Designing a nanobody against a DUF4286 family protein

The target is a DUF4286 family protein from an Alphaproteobacteria bacterium, possibly a single domain of it.

Target sequence: MLYIVEIPIDGGDLTARMAQMRTWLDHLRYQPGALRSSSAGGKVVFRVEFMVEAEARAFAQAFGGRVLGAAAA

Starting nanobody: QVQLQESGGGLVQAGGSLRLTCALSERSLGILTLGWFRQPPGKEREFVASLDLFRGRTHYTDSVKGRFTISRDNAENTLYLQMNSLKTEDTAVYYCAAAESVYFSGSREYDYWGQGTQVTVSS

Structure prediction before any mutation:
């Protein structure tokens, strides 16, 4: 089961936002499978893939994102 | 669209050093992984080194560990490969590559590739 968290990055310091995410994940010992970036309309959006729903939901709350509908396994 | 251009290749004697440079276009936002690959004569392209921009970690193939160093200059939007103690088996076309993803386990896939620069190490 794969849970994708979408986090929009609003033209701010991308390096700082990545460092905050990395530090948060490391502190809680959460390990996502992948992180993907895309840009549309001059904005960067991260999609972070988790194997654990609780971790995805916590990450989304911490960074102002949303969990996209869970994909069936 | 991200564009990559390698430079710094050339002919060097075994034991010598070269520094490869990869210039990324100004539209490199969203790049999360940078890497170097090489294609020796008559062989398939093989992985050399990578830089994970999310975790700030480097990765090297065994045959270059301790001799090659991958690095970047974010201000100049440039990726480097410092190659020391070169051997004849390092002779290859070297490619830089970039991806808009980071895989925390498993294989890495790259989205953008340069045209390559020739490195020739003579004995």

The site spans a helix, neighboring strands and adjoining loops, including target Met18, Arg22 and the stretch from Pro32 to Ser37. Numbering runs sequentially along each chain rather than following an antibody scheme, and all mutations are in the nanobody. Every structure and binding effect here is computed and would need confirming by experiment. Each design is built on and compared with the working design, the best so far.

1. Q: Binder Glu100, in CDR3, hydrogen bonds through its backbone to target Ser37. What does E100T do?

A: It is predicted to be tolerated, and the working design stays. Threonine keeps the same bonds, probably because they do not need the glutamate side chain.

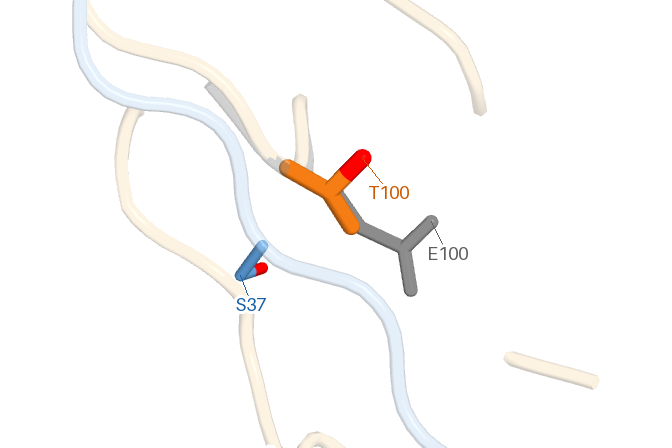
E100T beside target Ser37, with the old side chain gray, the new one orange and target residues blue. Throughout, dashed lines are the polar contacts of just the one model drawn; the discussion ignores those that don't recur across predictions.

2. Q: Binder Gly56, in CDR2, has no lasting contact with the target. What about G56E?

A: Predicted affinity rises, and this becomes the working design. Glu56 lies against target Arg22 and forms a salt bridge with it. The likely gain comes from giving this positive helix residue a negative partner.

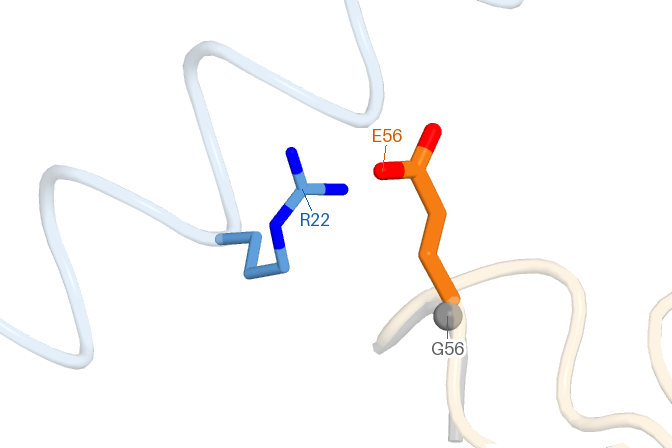
G56E with target Arg22.

3. Q: Next door, binder Arg55 only grazes target Arg22. How does R55N fare?

A: Predicted affinity is about unchanged, so the mutation is not kept. Asparagine also just brushes Arg22, suggesting that neither side chain contributes much.

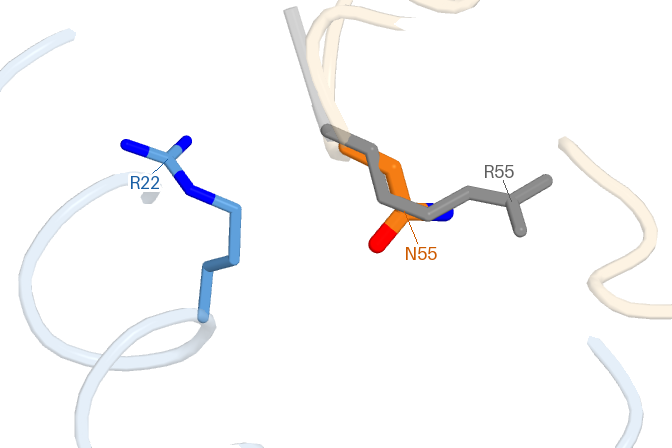
R55N near target Arg22.

4. Q: Binder Leu32 rests on target Leu35 and Ser37, and Phe54 on Met18, Met21, Arg22, Leu25 and Leu35. Glu56 pairs with Arg22, and Val102 bonds to the Leu35 backbone. What follows from L32I + F54L + E56T + V102I?

A: The combination is predicted to be severely damaging and is dropped. No reliable binding arrangement emerges. Losing both the aromatic ring and the salt bridge is a plausible cause, though no mutation is isolated.

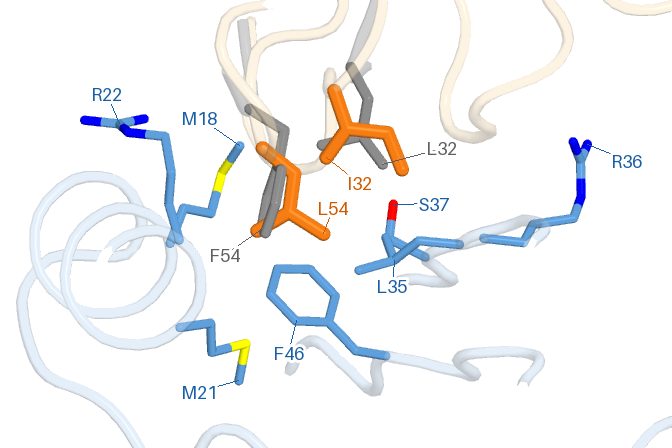
F54L and L32I among target Met18, Met21, Arg22, Leu35 and Phe46.

5. Q: Binder Leu29 skims target Leu14 and Val44, Gly30 bonds to Ser37, Phe54 covers the helix, and Tyr103 packs on Ala34 and hydrogen bonds to Arg36. What of L29M + G30E + F54V + Y103F?

A: Predicted affinity falls steeply, and the working design stands. The binder's placement is uncertain. Valine may be too short to cover the greasy patch under Phe54, but the other mutations could also matter.

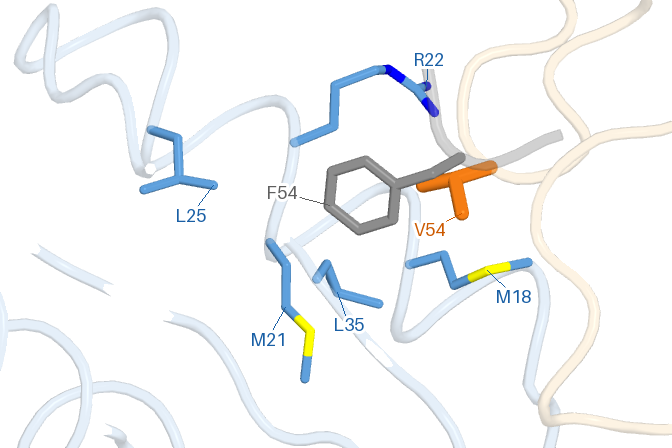
F54V, overlaid on the earlier pose, with target Met18, Met21, Arg22, Leu25 and Leu35.

6. Q: Binder Ser101 sits against target Arg36. What happens with S101W?

A: This design is predicted to bind more weakly and is set aside. Trp101 touches both Ala34 and Arg36, while binder Tyr103 loses its packing and hydrogen bond with Arg36. The bulky ring may crowd its neighbor.

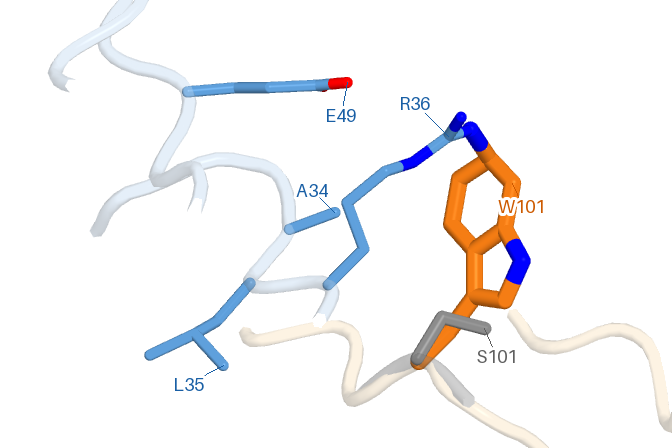
S101W with target Ala34, Leu35 and Arg36.

7. Q: Binder Arg55 grazes target Arg22, Ser101 and Tyr103 contact Arg36, and Val102 bonds to the Leu35 backbone. How does R55Y + S101I + V102K + Y103W turn out?

A: It is predicted to be highly damaging and goes no further. With no dependable model of the complex, the cause is unclear. Added bulk and a positive charge near Arg36 may disturb the way CDR3 lies along the strand.

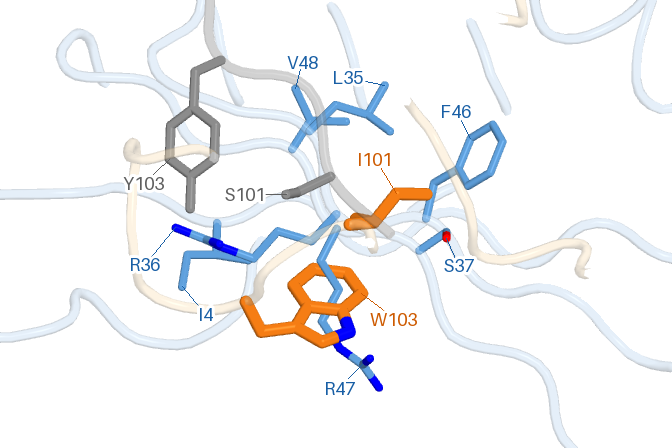
Y103W and S101I, overlaid on the earlier pose, near target Leu35, Arg36, Ser37 and Phe46.

8. Q: Binder Leu29, in CDR1, lightly touches target Leu14 and Val44. What is the effect of L29K?

A: The mutation is predicted to be tolerated, without replacing the working design. Lysine makes the same faint contacts, so this position is probably exposed enough to accept a charge.

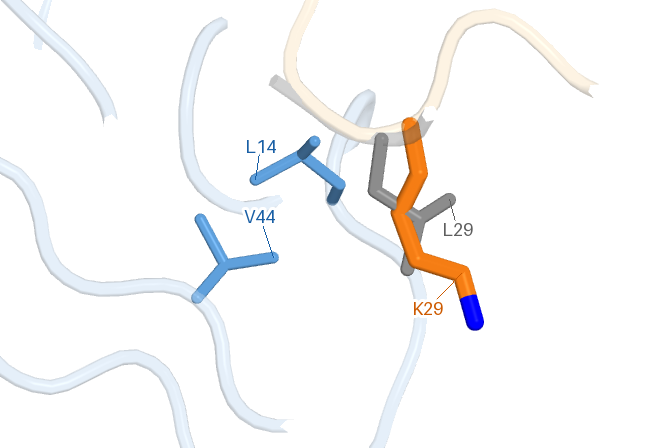
L29K near target Leu14 and Val44.

9. Q: Binder Gly30 makes a backbone hydrogen bond to target Ser37. What does G30F bring?

A: Predicted affinity falls, so glycine stays. Phe30 keeps the bond and adds packing on target Ser39, which leaves the loss unexplained by contacts. Perhaps the loop needs a backbone shape that glycine adopts more easily.

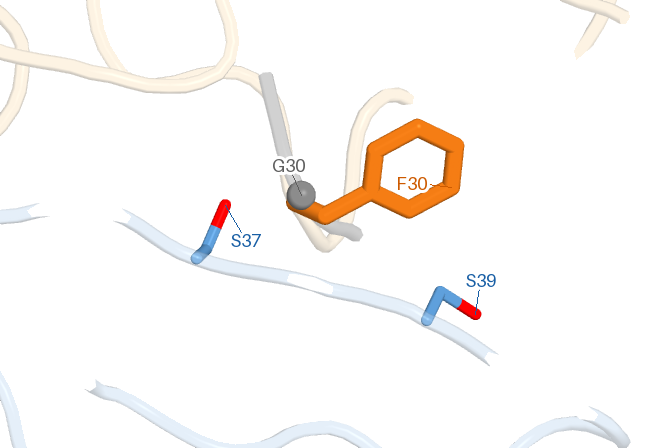
G30F with target Ser37 and Ser39.

10. Q: Binder Ile31 and Ser105 brush target Ser37 and Gly33, respectively, while Phe54 covers the helix and Glu56 pairs with Arg22. What comes of I31H + F54A + E56D + S105D?

A: The design is predicted to bind far more weakly and is discarded. Its position on the target is unresolved. Alanine would leave the hydrophobic patch largely bare, and the shorter aspartate might reach Arg22 less well.

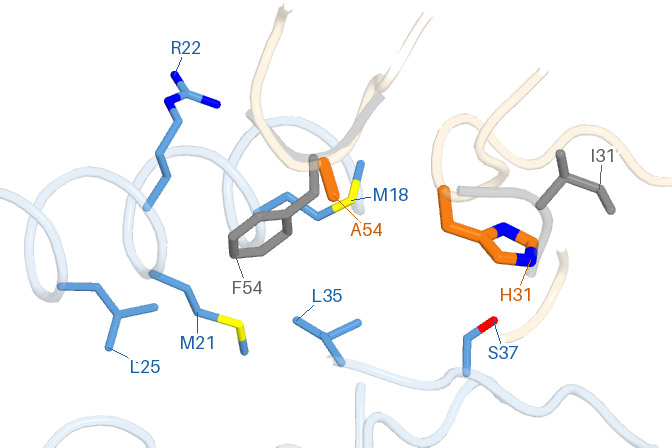
F54A and I31H, overlaid on the earlier pose, with target Met18, Met21, Leu25, Leu35 and Ser37.

11. Q: Binder Leu53 and Arg55 skim target Met18 and Arg22 on either side of the closely packed Phe54, and Tyr103 bonds to Arg36. What about L53T + F54Y + R55K + Y103R?

A: Predicted affinity drops sharply, leaving the working design in place. No trustworthy pose is found. A hydroxyl in the greasy patch or an arginine facing Arg36 could be costly, but these effects cannot be separated.

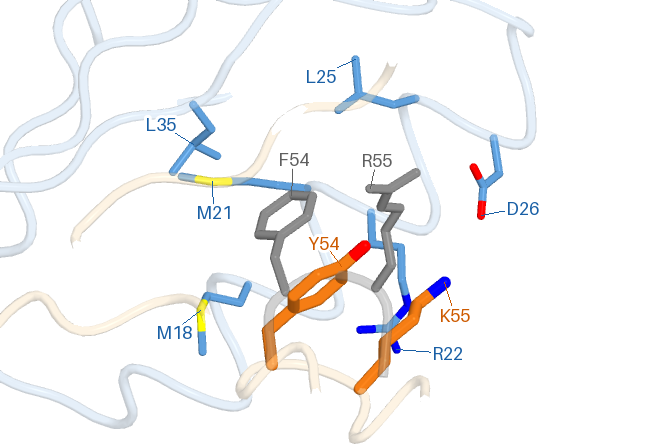
F54Y and R55K, overlaid on the earlier pose, with target Met18, Met21, Arg22 and Leu25.

12. Q: Binder Thr33 has no steady target contact, Arg55 grazes target Arg22, Glu100 bonds to the Ser37 backbone, and Ser101 meets Arg36. How does T33Q + R55N + E100L + S101A do?

A: The set is predicted to be advantageous, and all of it enters the working design. Gln33, Asn55 and Ala101 behave like their predecessors. Leu100 holds Ser37 with an additional backbone hydrogen bond, and binder Leu32 gains packing on target Phe46. The loops may settle more snugly, though no single mutation can take the credit.

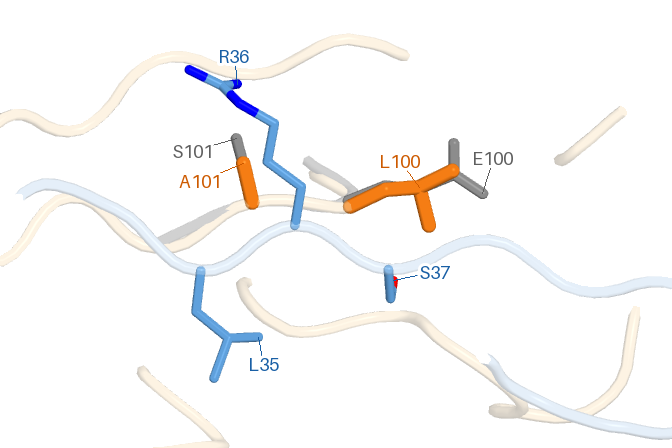
E100L and S101A along target Leu35, Arg36 and Ser37.

13. Q: Binder Asn55 brushes target Arg22, Ala101 and Tyr103 contact Arg36, and Phe104 lies across Gln31 through Leu35, with backbone bonds to Gln31 and Gly33. What results from N55K + A101V + Y103D + F104S?

A: It is predicted to be strongly damaging and is not adopted. Lys55 and Val101 keep the old contacts, but Asp103 touches only Ala34, Ser104 scarcely reaches Gly33, and binder Leu100 loses a bond to Ser37. Removing both aromatic rings probably strips CDR3 of much of its grip.

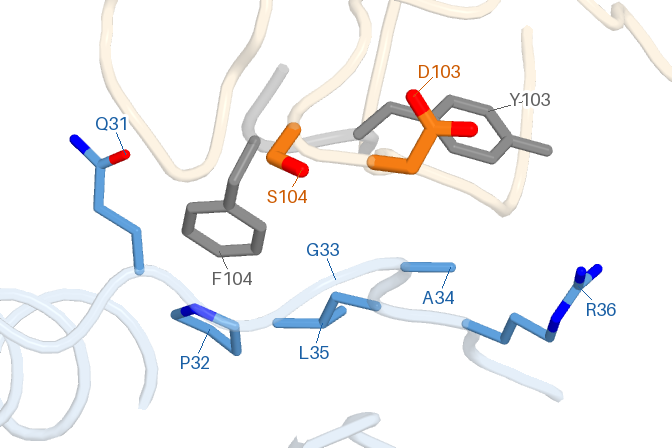
F104S and Y103D along target Gln31 through Arg36.

14. Q: Binder Leu32 packs on target Leu35 through Ser37 and on Phe46, Leu53 skims Met18, Glu56 pairs with Arg22, and Phe104 covers Gln31 through Leu35. Where does L32A + L53I + E56M + F104L lead?

A: Predicted binding is much weaker, and the working design is retained. The complex cannot be modelled reliably. Shrinking hydrophobic side chains while removing the salt bridge likely weakens several parts of the interface together.

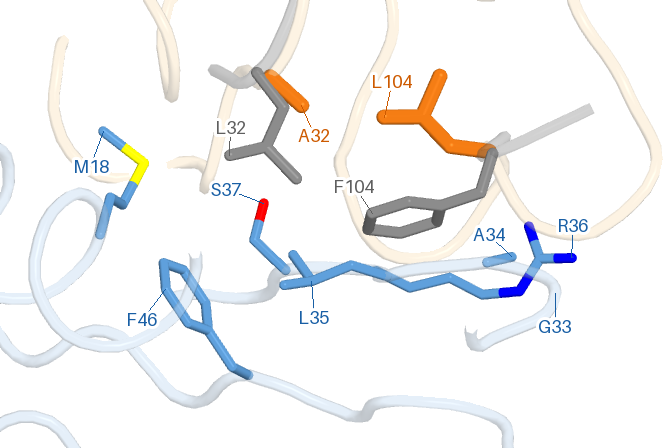
F104L and L32A, overlaid on the earlier pose, with target Gly33 through Ser37 and Phe46.

15. Q: Binder Phe54 and Glu56 engage the helix, Leu100 bonds to target Ser37, and Glu109 makes no steady contact. What does F54M + E56G + L100N + E109S do?

A: Predicted affinity falls a long way, so none is kept. Met54 reaches only target Met18 and Leu35, Gly56 and Ser109 make no lasting contact, and Asn100 adds a bond to the Ser37 backbone. Binder Asp52 and Phe104 now meet Arg22, while the Phe46 and Gln31 contacts vanish. The reduced cover of the helix probably outweighs the gains.

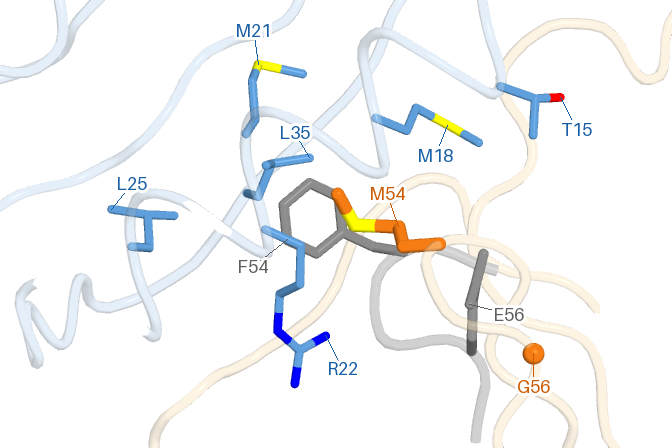
F54M and E56G with target Met18, Met21, Arg22, Leu25 and Leu35.

16. Q: Binder Leu100 and Val102 bond to the backbones of target Ser37 and Leu35, Ala101 touches Arg36, and Arg108 has no steady contact. What about L100N + A101L + V102I + R108E?

A: This design is predicted to bind more tightly and becomes the working design. Asn100 packs on Ser37 and hydrogen bonds to its backbone, Leu101 rests on Arg36, and Ile102 adds packing on Leu35. Glu108 stays clear of the target. A closer fit along the strand may explain the gain, even though binder Tyr103 lets go of Arg36.

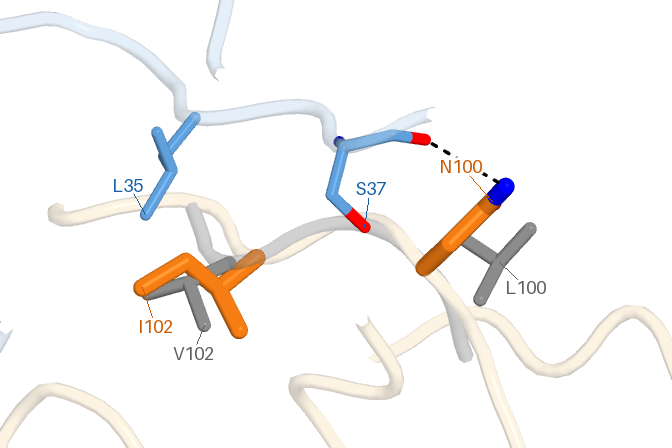
L100N and V102I with target Leu35 and Ser37.

17. Q: Binder Gly30 bonds to target Ser37, Ile31 brushes it, Phe54 fills the helix patch, and Ile102 packs on Leu35. How does G30Y + I31L + F54E + I102L fare?

A: The combination is predicted to be very damaging and is rejected. Tyr30 spreads over target Ser37 through Ser39 and Val44, while Leu31 remains peripheral. Glu54 forms a salt bridge with Arg22 but loses Met21, Leu25 and Leu35. Leu102 no longer packs on Leu35, and binder Leu32 leaves Arg36 and Phe46. The new contacts apparently cannot replace the lost hydrophobic packing.

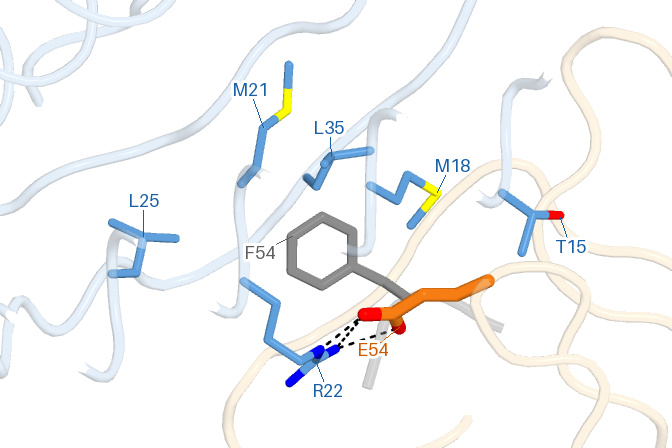
F54E with target Met18, Met21, Arg22, Leu25 and Leu35.

The best design overall is design 16, which is predicted to bind far more tightly than the start. Its modelled interface is confident, and it carries T33Q + R55N + G56E + E100N + S101L + V102I + R108E.

Final nanobody: QVQLQESGGGLVQAGGSLRLTCALSERSLGILQLGWFRQPPGKEREFVASLDLFNERTHYTDSVKGRFTISRDNAENTLYLQMNSLKTEDTAVYYCAAANLIYFSGSEEYDYWGQGTQVTVSS

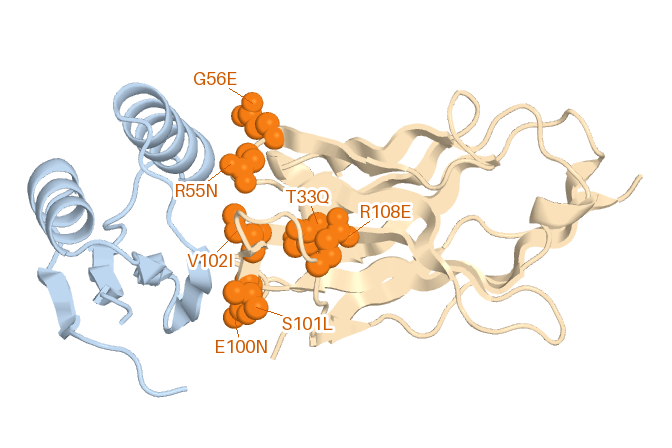
The final complex, with the target pale blue, the binder pale orange and side chains that differ from the start as orange spheres.

What does this target want from a binder? On the helix, the predictions favor Phe54 in the hydrophobic patch of target Met18, Met21, Leu25 and Leu35, with an acidic Glu56 facing Arg22. Along the strand, they favor CDR3 backbone bonds to target Ser37, Leu35 and Gly33, supported by Asn100, moderately sized hydrophobic residues at 101 and 102, and the rings of Tyr103 and Phe104. In CDR1, they favor glycine at 30 and Leu32 reaching target Phe46. Binder positions 29 and 55 appear more forgiving.

The predictions argue against bulky aromatics at binder positions 30 and 101. Every design replacing Phe54, Glu56, Leu32, Tyr103 or Phe104 also fares far worse, although always with other mutations, so their individual importance remains an inference.